A minibinder against a putative phage repressor from Actinomycetes

A tryptophan on one strand of the target, a putative phage repressor from Actinomycetes, was the most distinctive residue of the site. The strands also carried leucines, a valine and arginines, while a loop near the end of the chain offered a proline and an isoleucine. The partner was a minibinder of 69 residues that faced this surface with its first helix and several strands.

Target sequence: MVAFVRLVPRAAKGWSVHRVTGASMVPALRDGDFVLVRRARPGRIRPGDVVVARHPARAGELLIIKRAARREGAGWWLLSDNEFVTSDSREFGAVPEDSVLARAVLRLRDPARIARIPKKR

Starting binder sequence: MEKKFRKRAREIARMFSKSTGDEIELKIRIKETPEGKRMSAFYYADGFVALGYSLLVSKNGKVLEAKFI

Predicted structure:
Amino acid sequence: MVAFVRLVPRAAKGWSVHRVTGASMVPALRDGDFVLVRRARPGRIRPGDVVVARHPARAGELLIIKRAARREGAGWWLLSDNEFVTSDSREFGAVPEDSVLARAVLRLRDPARIARIPKKR
Amino acid sequence: MEKKFRKRAREIARMFSKSTGDEIELKIRIKETPEGKRMSAFYYADGFVALGYSLLVSKNGKVLEAKFI
């Protein structure tokens, strides 16, 4: 789960920072991490990318952060990196492409620990 | 302290550019304050600020505050 956090009032064109909550993306992302994300563009999401998406069952209220494992029809099969967290596409199916809102680019724990997000695959 | 901050900021700009394919412009501001130095880095993509952060470091070298902007 991720909460939208606007850290820059005049955020750049298609850039924003989100705070990570929960453990679903451990070890790549931990609770309390921030991620720099870029607005998703059609056709630019690739397998292995970490994405922010609308939860398909909680439309309009909940944003999730998951790894885009594979394309599935007109959408994406999204998986938690944490093998013990199955609240992902295994429970809610493929997520429509238009619900995949952003791609995570950098992990922002604190200024000394900014890093690329580890690739899973 | 300033030297390390600048070096790290340049490393982050390279990492940012590699991750996105964008050309990243880095701007650094260092300001003296009564509590110490406030050192800030701003990373621009296409002329827009994509990421910013600052450290406030005391005269003794202790980090008093670290925040994203």

Every structure here was predicted, and every effect was computed from a rating of the modelled interface rather than measured.

In the starting model, binder residues Phe16 and Thr20 on the helix and Ala45 and Ala50 on the strands gathered around the tryptophan, target Trp15. Binder Arg8, Ile12, Tyr53 and Phe68 met the target loop bearing Pro111 and Ile114. Each step applied one or more swaps to the current lead, meaning the best design up to that point, and was judged against it. Swaps always refer to the binder.

Step 1. Changing Leu55 to Pro in the third strand was expected to make little difference. The leucine had rested against target Pro111, whereas the proline had no lasting contact with the target. Binder Tyr53, Ala66 and Phe68 also lost some packing, but binder Arg8 gained a hydrogen bond to the backbone of target Pro111, and binder Leu51 reached target Leu36. The gains may have offset the losses, and the starting design remained the current lead.

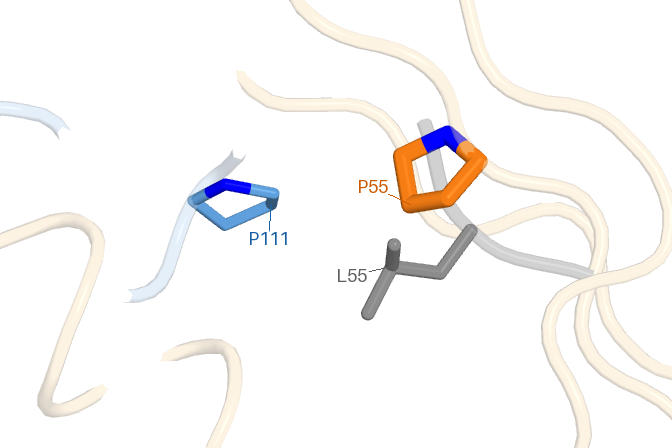
Leu55 to Pro beside target Pro111, with the old side chain in gray, the new one in orange and the target in blue. In every panel, a dashed line is a polar contact in that particular model; the text goes by what most predictions agree on, which may be fewer bonds.

Step 2. Two swaps in the first helix, Ile12 to Leu and Ser19 to Asn, were together expected neither to help nor to hurt. Ile12 had packed against target Ile114, while the leucine only grazed target Leu106, and the hydrogen bond from binder Arg8 to the backbone of target Ile114 disappeared. In exchange, Asn19 bonded to the backbone of target Val105, which the serine had merely brushed. One attachment seemed to have been traded for another, and neither swap was kept.

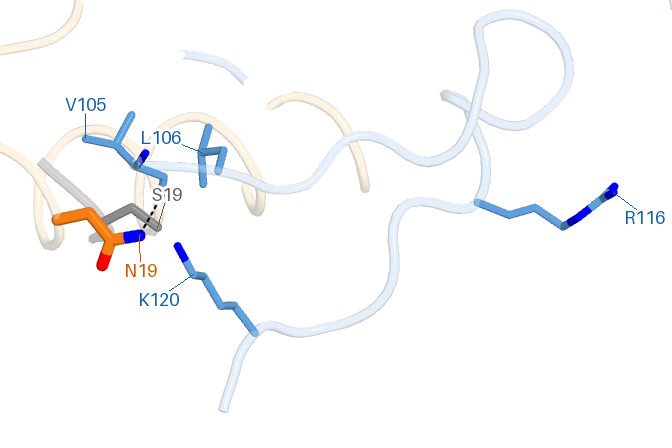
Ser19 to Asn, with target Val105, Leu106, Arg116 and Lys120.

Step 3. Ile12 to Lys in the first helix, paired with Phe68 to Ala in the fourth strand, was expected to hurt badly. Both original residues had touched target Ile114, and the ring of Phe68 had also spread across target Leu7, Leu108, Asp110 and Pro111. The variant could not be placed on the target with confidence, so its contacts were unknown. Adding a charge beside a nonpolar patch and removing a broad ring were both plausible causes, but this step could not separate them.

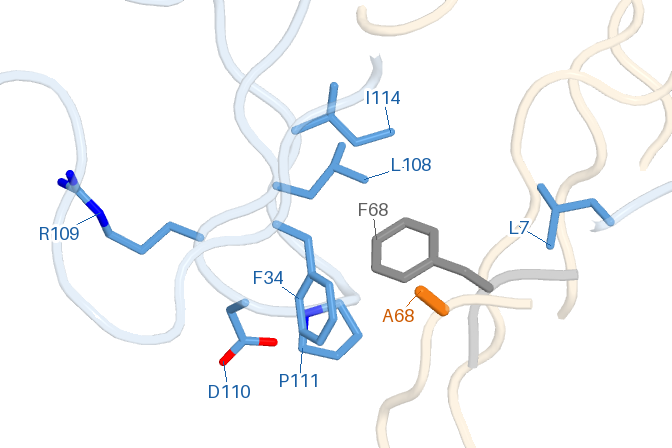
Phe68 to Ala, with target residues including Leu7, Leu108, Asp110, Pro111 and Ile114.

Step 4. Lys31 to Arg, in the first strand, left the prediction essentially unchanged. Neither side chain made sustained contact with the target, and the swap preserved the positive charge, so the interface had little reason to respond. Lys31 stayed.

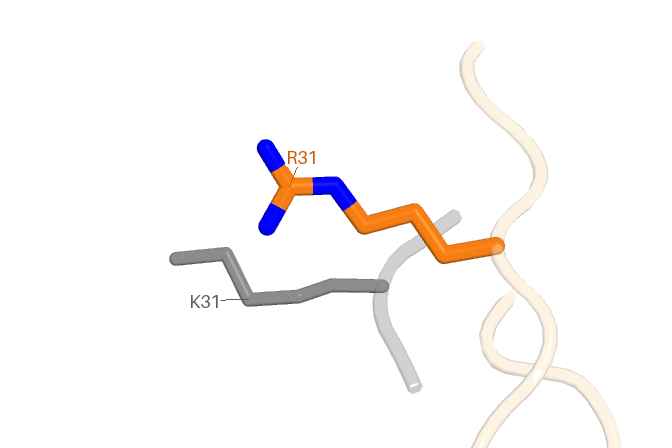
Lys31 to Arg, with no target residue near enough to be drawn.

Step 5. The swap of Arg8 to Trp in the first helix was expected to hurt. The arginine had donated a hydrogen bond to the backbone of target Ile114, and with tryptophan there the complex had no reliable arrangement. A long, flexible side chain tipped with donors suits an exposed backbone carbonyl in a loop, and a rigid indole probably could not reach it in the same way. The swap was dropped.

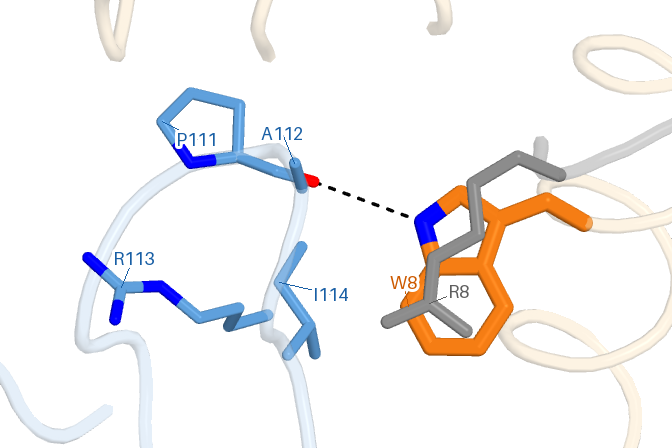
Arg8 to Trp, with target Pro111, Ala112, Arg113 and Ile114.

Step 6. No real change was expected from Asp22 to Phe, in the loop after the first helix, combined with Phe48 to Tyr in the third strand. Asp22 had formed a salt bridge with target Arg38; the phenylalanine instead lay against that arginine and target Trp15. At binder position 48, tyrosine kept the contact with target Lys13 but lost the one with target Ala12. New packing may have made up for the missing salt bridge, and the current lead stood.

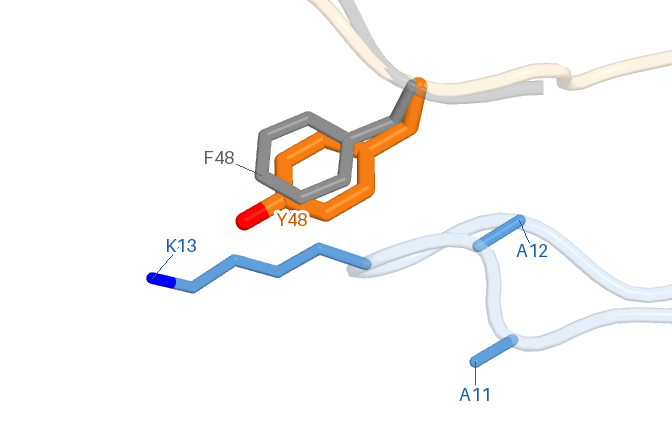
Phe48 to Tyr, with target Ala11, Ala12 and Lys13.

Step 7. Phe68 to Asp, made alone in the fourth strand, was expected to hurt. The ring had covered a largely nonpolar stretch of the target that included Leu108, Pro111 and Ile114, and the variant gave no trustworthy pose. A short carboxylate would cover little of that surface and might be repelled by target Asp110. The result suggested that losing the ring had contributed to the setback in step 3, and Phe68 was retained.

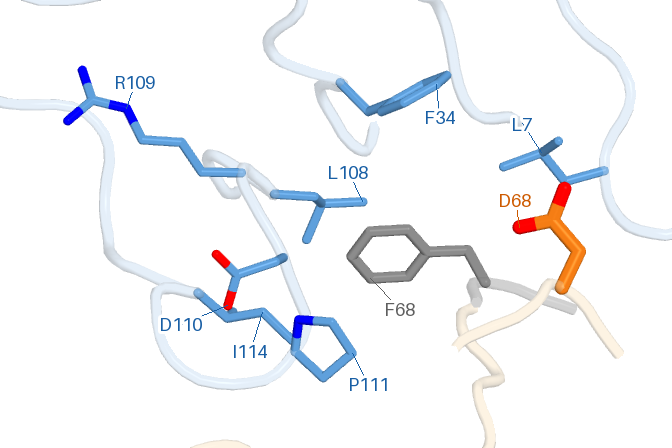
Phe68 to Asp, with the variant laid onto the earlier design's pose near target Leu7, Leu108, Asp110, Pro111 and Ile114.

Step 8. Swapping Phe48 to Leu in the third strand was expected to be about neutral. Phenylalanine had touched target Ala12 and Lys13, and leucine held on to Ala12 alone. Neither the aromatic ring nor the lysine contact appeared essential here, but the swap offered no advantage and was not carried forward.

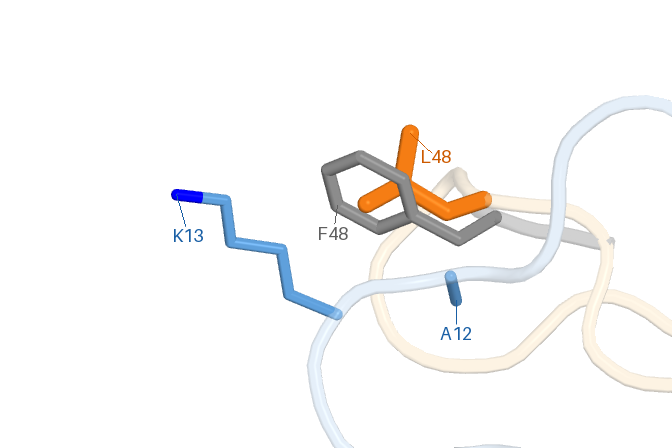
Phe48 to Leu, with target Ala12 and Lys13.

Step 9. Phe16 to Ile, in the first helix, was expected to help greatly, and the variant became the current lead. Isoleucine met the same target residues as the ring had, namely Trp15, Leu36 and Leu106, so the visible differences lay around it. Binder Ser19 gained a hydrogen bond to target Arg103, binder Thr20 reached target Arg38, and binder Asp22 settled against target Trp15. Meanwhile binder Met15 let go of target Ala115, and binder Phe68 of target Leu7. A reasonable inference was that the smaller, branched side chain still filled the nonpolar patch while allowing the end of the helix to sit closer.

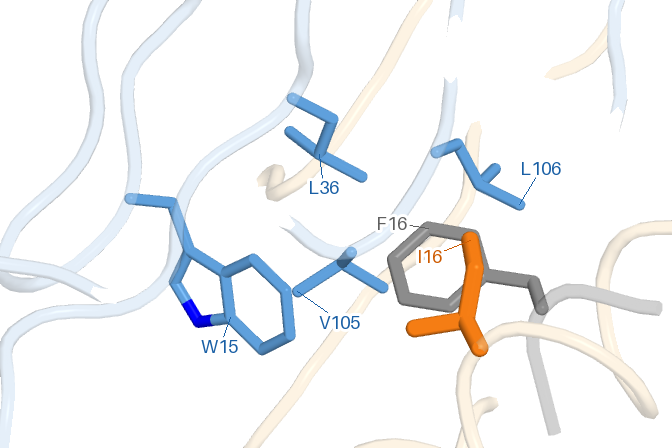
Phe16 to Ile, with target Trp15, Leu36, Val105 and Leu106.

Step 10. In the loop after that helix, Asp22 to Asn was expected to hurt. In the current lead, the aspartate lay against target Trp15 and formed salt bridges with target Arg38 and Arg41; asparagine only skimmed Trp15 and Arg38. Because the two side chains are nearly the same size, the loss of charge was the likely cause. The uncharged phenylalanine of step 6 had been tolerated, but it brought packing of its own and came in a different background with a second swap. Asp22 was kept.

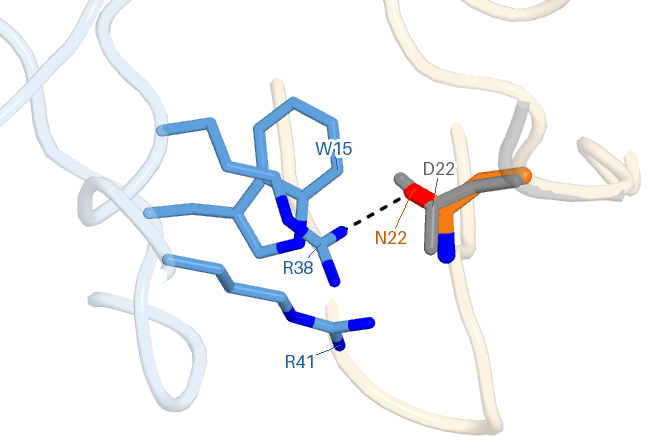
Asp22 to Asn, with target Trp15, Arg38 and Arg41.

Step 11. Arg8 to Phe in the first helix and Val49 to Trp in the third strand were jointly expected to hurt severely. The hydrogen bond from Arg8 to the backbone of target Ile114 gave way to glancing contacts with target Pro111, Ala112 and Ile114. Val49 had only brushed target Arg10 and Ala12, and its replacement did no more than brush target Trp15. Both rings thus added bulk without finding a firm seat, though their shares of the damage could not be told from this pair alone.

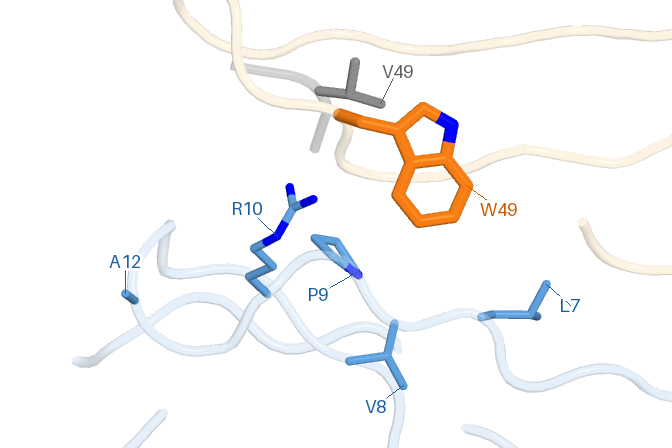
Val49 to Trp, with target Leu7, Val8, Pro9, Arg10 and Ala12.

Step 12. On its own, Arg8 to Phe was expected to hurt, though less than the preceding pair. The ring did pack against target Ile114, but it had no donor with which to replace the arginine's hydrogen bond to that residue's backbone. Together with step 5, this suggested that the polar link was worth more than aromatic packing at this point on the helix. It also implied that Val49 to Trp had added harm in step 11. Neither variant displaced the current lead.

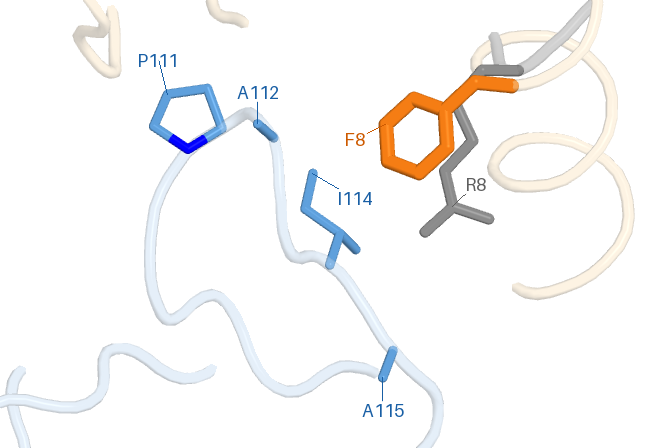
Arg8 to Phe, with target Pro111, Ala112, Ile114 and Ala115.

Step 13. Asn60 to Glu, in a binder loop, was expected to have no appreciable effect. Neither residue engaged the target in any consistent way, so the added negative charge presumably found no partner among the target's arginines. The swap was set aside.

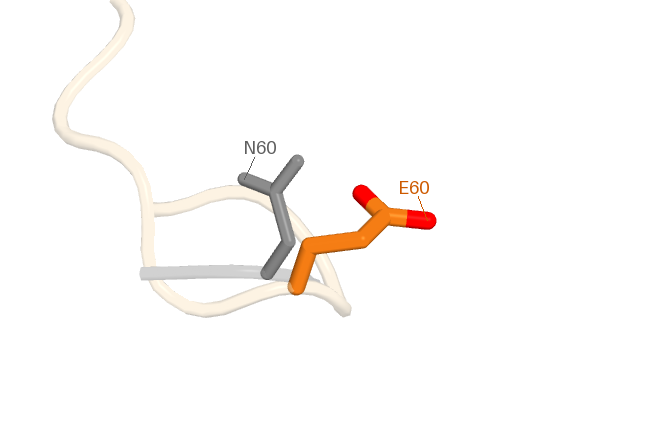
Asn60 to Glu, with no target residue within drawing distance.

Step 14. Enlarging Ala50 to Trp in the third strand was expected to hurt a great deal. Both the alanine and the tryptophan packed against target Trp15, so the contacts alone did not explain the result. The indole may simply have been too large for a space already bordered by other binder side chains. The current lead kept its alanine.

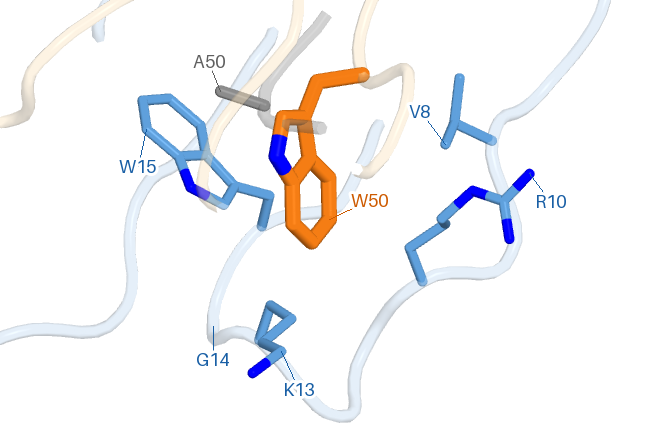
Ala50 to Trp, with target Val8, Arg10, Lys13, Gly14 and Trp15.

Step 15. Asp22 to Tyr in the loop came with Leu51 to Ile in the third strand, and the combination was expected to hurt badly. Asp22 had engaged target Trp15, Arg38 and Arg41, and Leu51 had leaned on target Leu108; for the variant, no dependable placement emerged. Losing the carboxylate was a plausible cost, given step 10, and moving the branch point at position 51 might have spoiled its fit. Neither swap was isolated, and both were discarded.

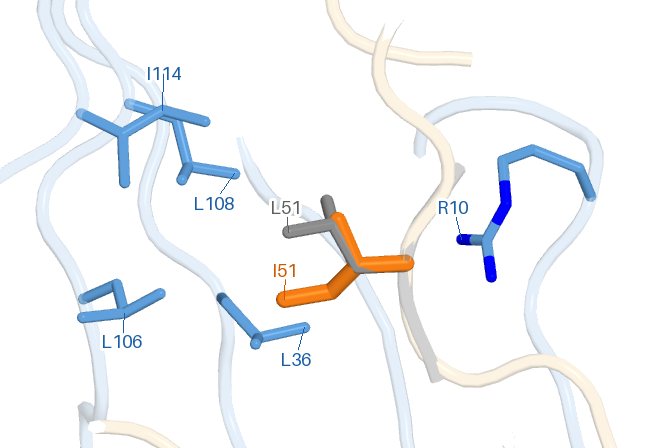
Leu51 to Ile, with the variant laid onto the earlier design's pose near target Arg10, Leu36, Leu106, Leu108 and Ile114.

Step 16. Taken together, Asp22 to Trp in the loop and Tyr53 to Met in the third strand were expected to hurt. The binder adopted a different pose, in which Trp22 lacked the aspartate's salt bridges, lay against target Ala12 and Trp15, and bonded to the backbone of Ala12. Met53 kept the tyrosine's contact with target Pro111 but not with target Ile114. The new interactions apparently did not repay those given up, although blame could not be assigned to either swap. The current lead was unchanged.

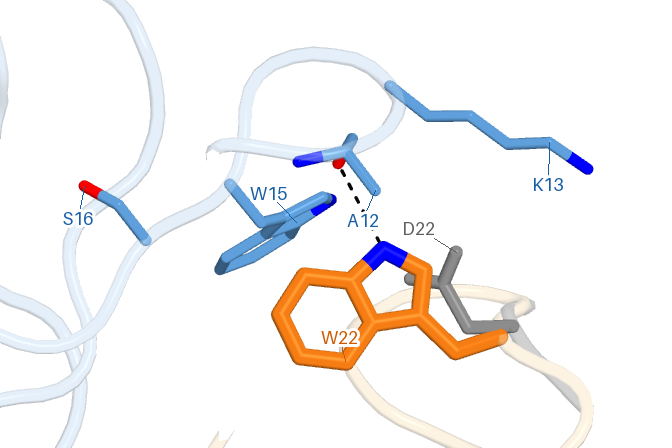
Asp22 to Trp, with the old binder laid onto the new pose near target Ala12, Lys13, Trp15 and Ser16.

Step 17. Lys18 to Asp in the first helix, along with Ala50 to Ile in the third strand, was expected to help, and both swaps joined the current lead. Lys18 had made no stable contact, whereas the aspartate lightly touched target Arg116, where a negative charge should be more welcome than a positive one. Ile50 packed against target Trp15 as the alanine had, and perhaps covered more of the ring without the crowding suspected in step 14. Either swap, or both, could have supplied the gain.

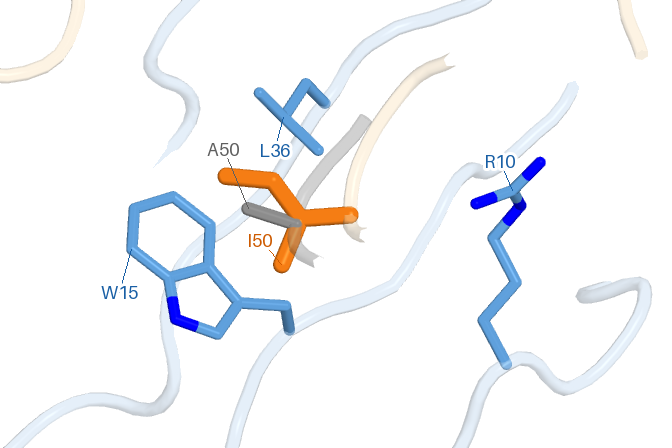
Ala50 to Ile, with target Arg10, Trp15 and Leu36.

Step 18. In the fourth strand, Ala66 to Ile and Phe68 to Val were together expected to hurt greatly. Position 66 stayed against target Pro111, but Val68 touched only target Leu7, giving up the ring's contacts with target Leu108, Asp110, Pro111 and Ile114. In line with steps 3 and 7, this suggested that position 68 needed breadth as well as nonpolar character, though crowding by Ile66 could not be excluded. The pair was not adopted.

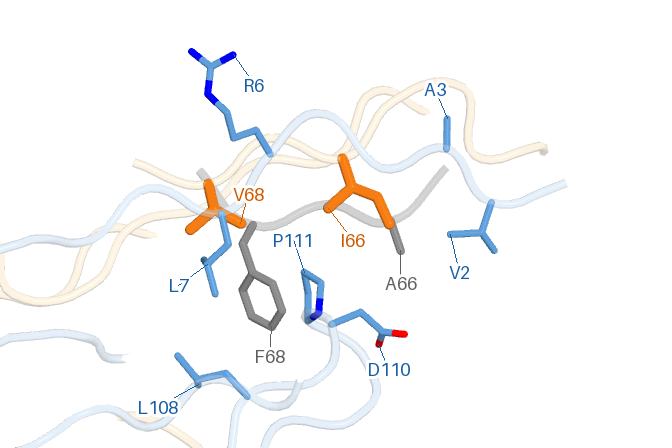
Phe68 to Val and Ala66 to Ile, with target residues including Leu7, Leu108, Asp110 and Pro111.

Step 19. Glu35 to Arg in a loop and Phe48 to Glu in the third strand were expected to leave matters much as they were. Position 35 had no persistent contact with the target before or after, and Glu48 rested on target Ala12 just as the phenylalanine had in the current lead. Having accepted tyrosine, leucine and glutamate, position 48 behaved like a partly exposed rim site. Neither swap was taken up.

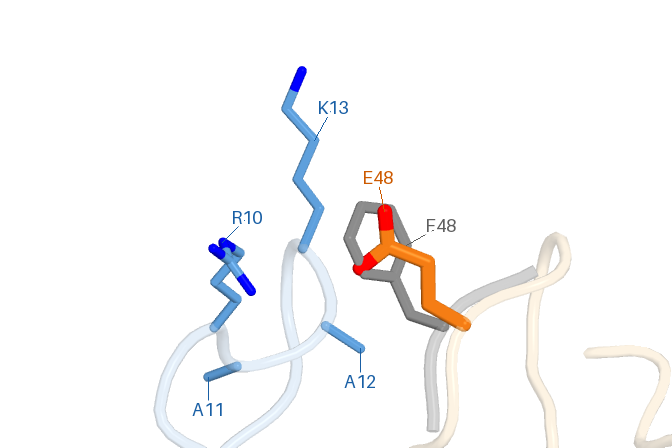
Phe48 to Glu, with target Arg10, Ala11, Ala12 and Lys13.

The best design overall was the one from step 17, which differed from the start by Phe16 to Ile, Lys18 to Asp and Ala50 to Ile. It ranked far above the starting design, and its interface was predicted with confidence.

Final binder sequence: MEKKFRKRAREIARMISDSTGDEIELKIRIKETPEGKRMSAFYYADGFVILGYSLLVSKNGKVLEAKFI

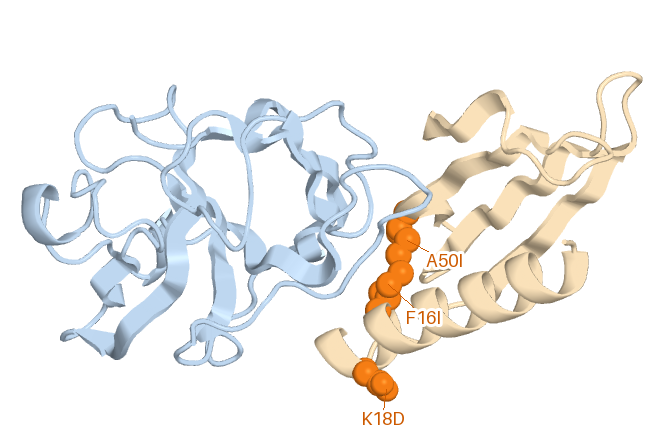
The whole final complex, with the target in pale blue, the binder in pale orange and the side chains that differ from the start as orange spheres.

The predictions favored a binder that enclosed target Trp15 with nonpolar side chains of moderate size. The clearest preference was for isoleucine over phenylalanine at binder position 16, facing target Trp15, Leu36, Val105 and Leu106. Isoleucine at position 50 and aspartate at position 18 were supported only as a pair. Beside this core, the models favored a carboxylate at binder position 22 near target Arg38. In the final complex, binder Ser19 and the backbone of binder Val49 added hydrogen bonds to target Arg103 and Arg10, respectively.

At the target loop running from Leu108 to Ile114, the predictions favored a broad aromatic ring at binder position 68 and an arginine at position 8 to bond with the backbone, accompanied by packing from binder Ile12, Leu51 and Tyr53. Binder positions 31, 35, 48, 55 and 60 tolerated the swaps tried. The choices to avoid, by these predictions, were aromatic residues at position 8, small or acidic ones at 68, a neutral amide at 22, and tryptophan at 50 and probably at 49.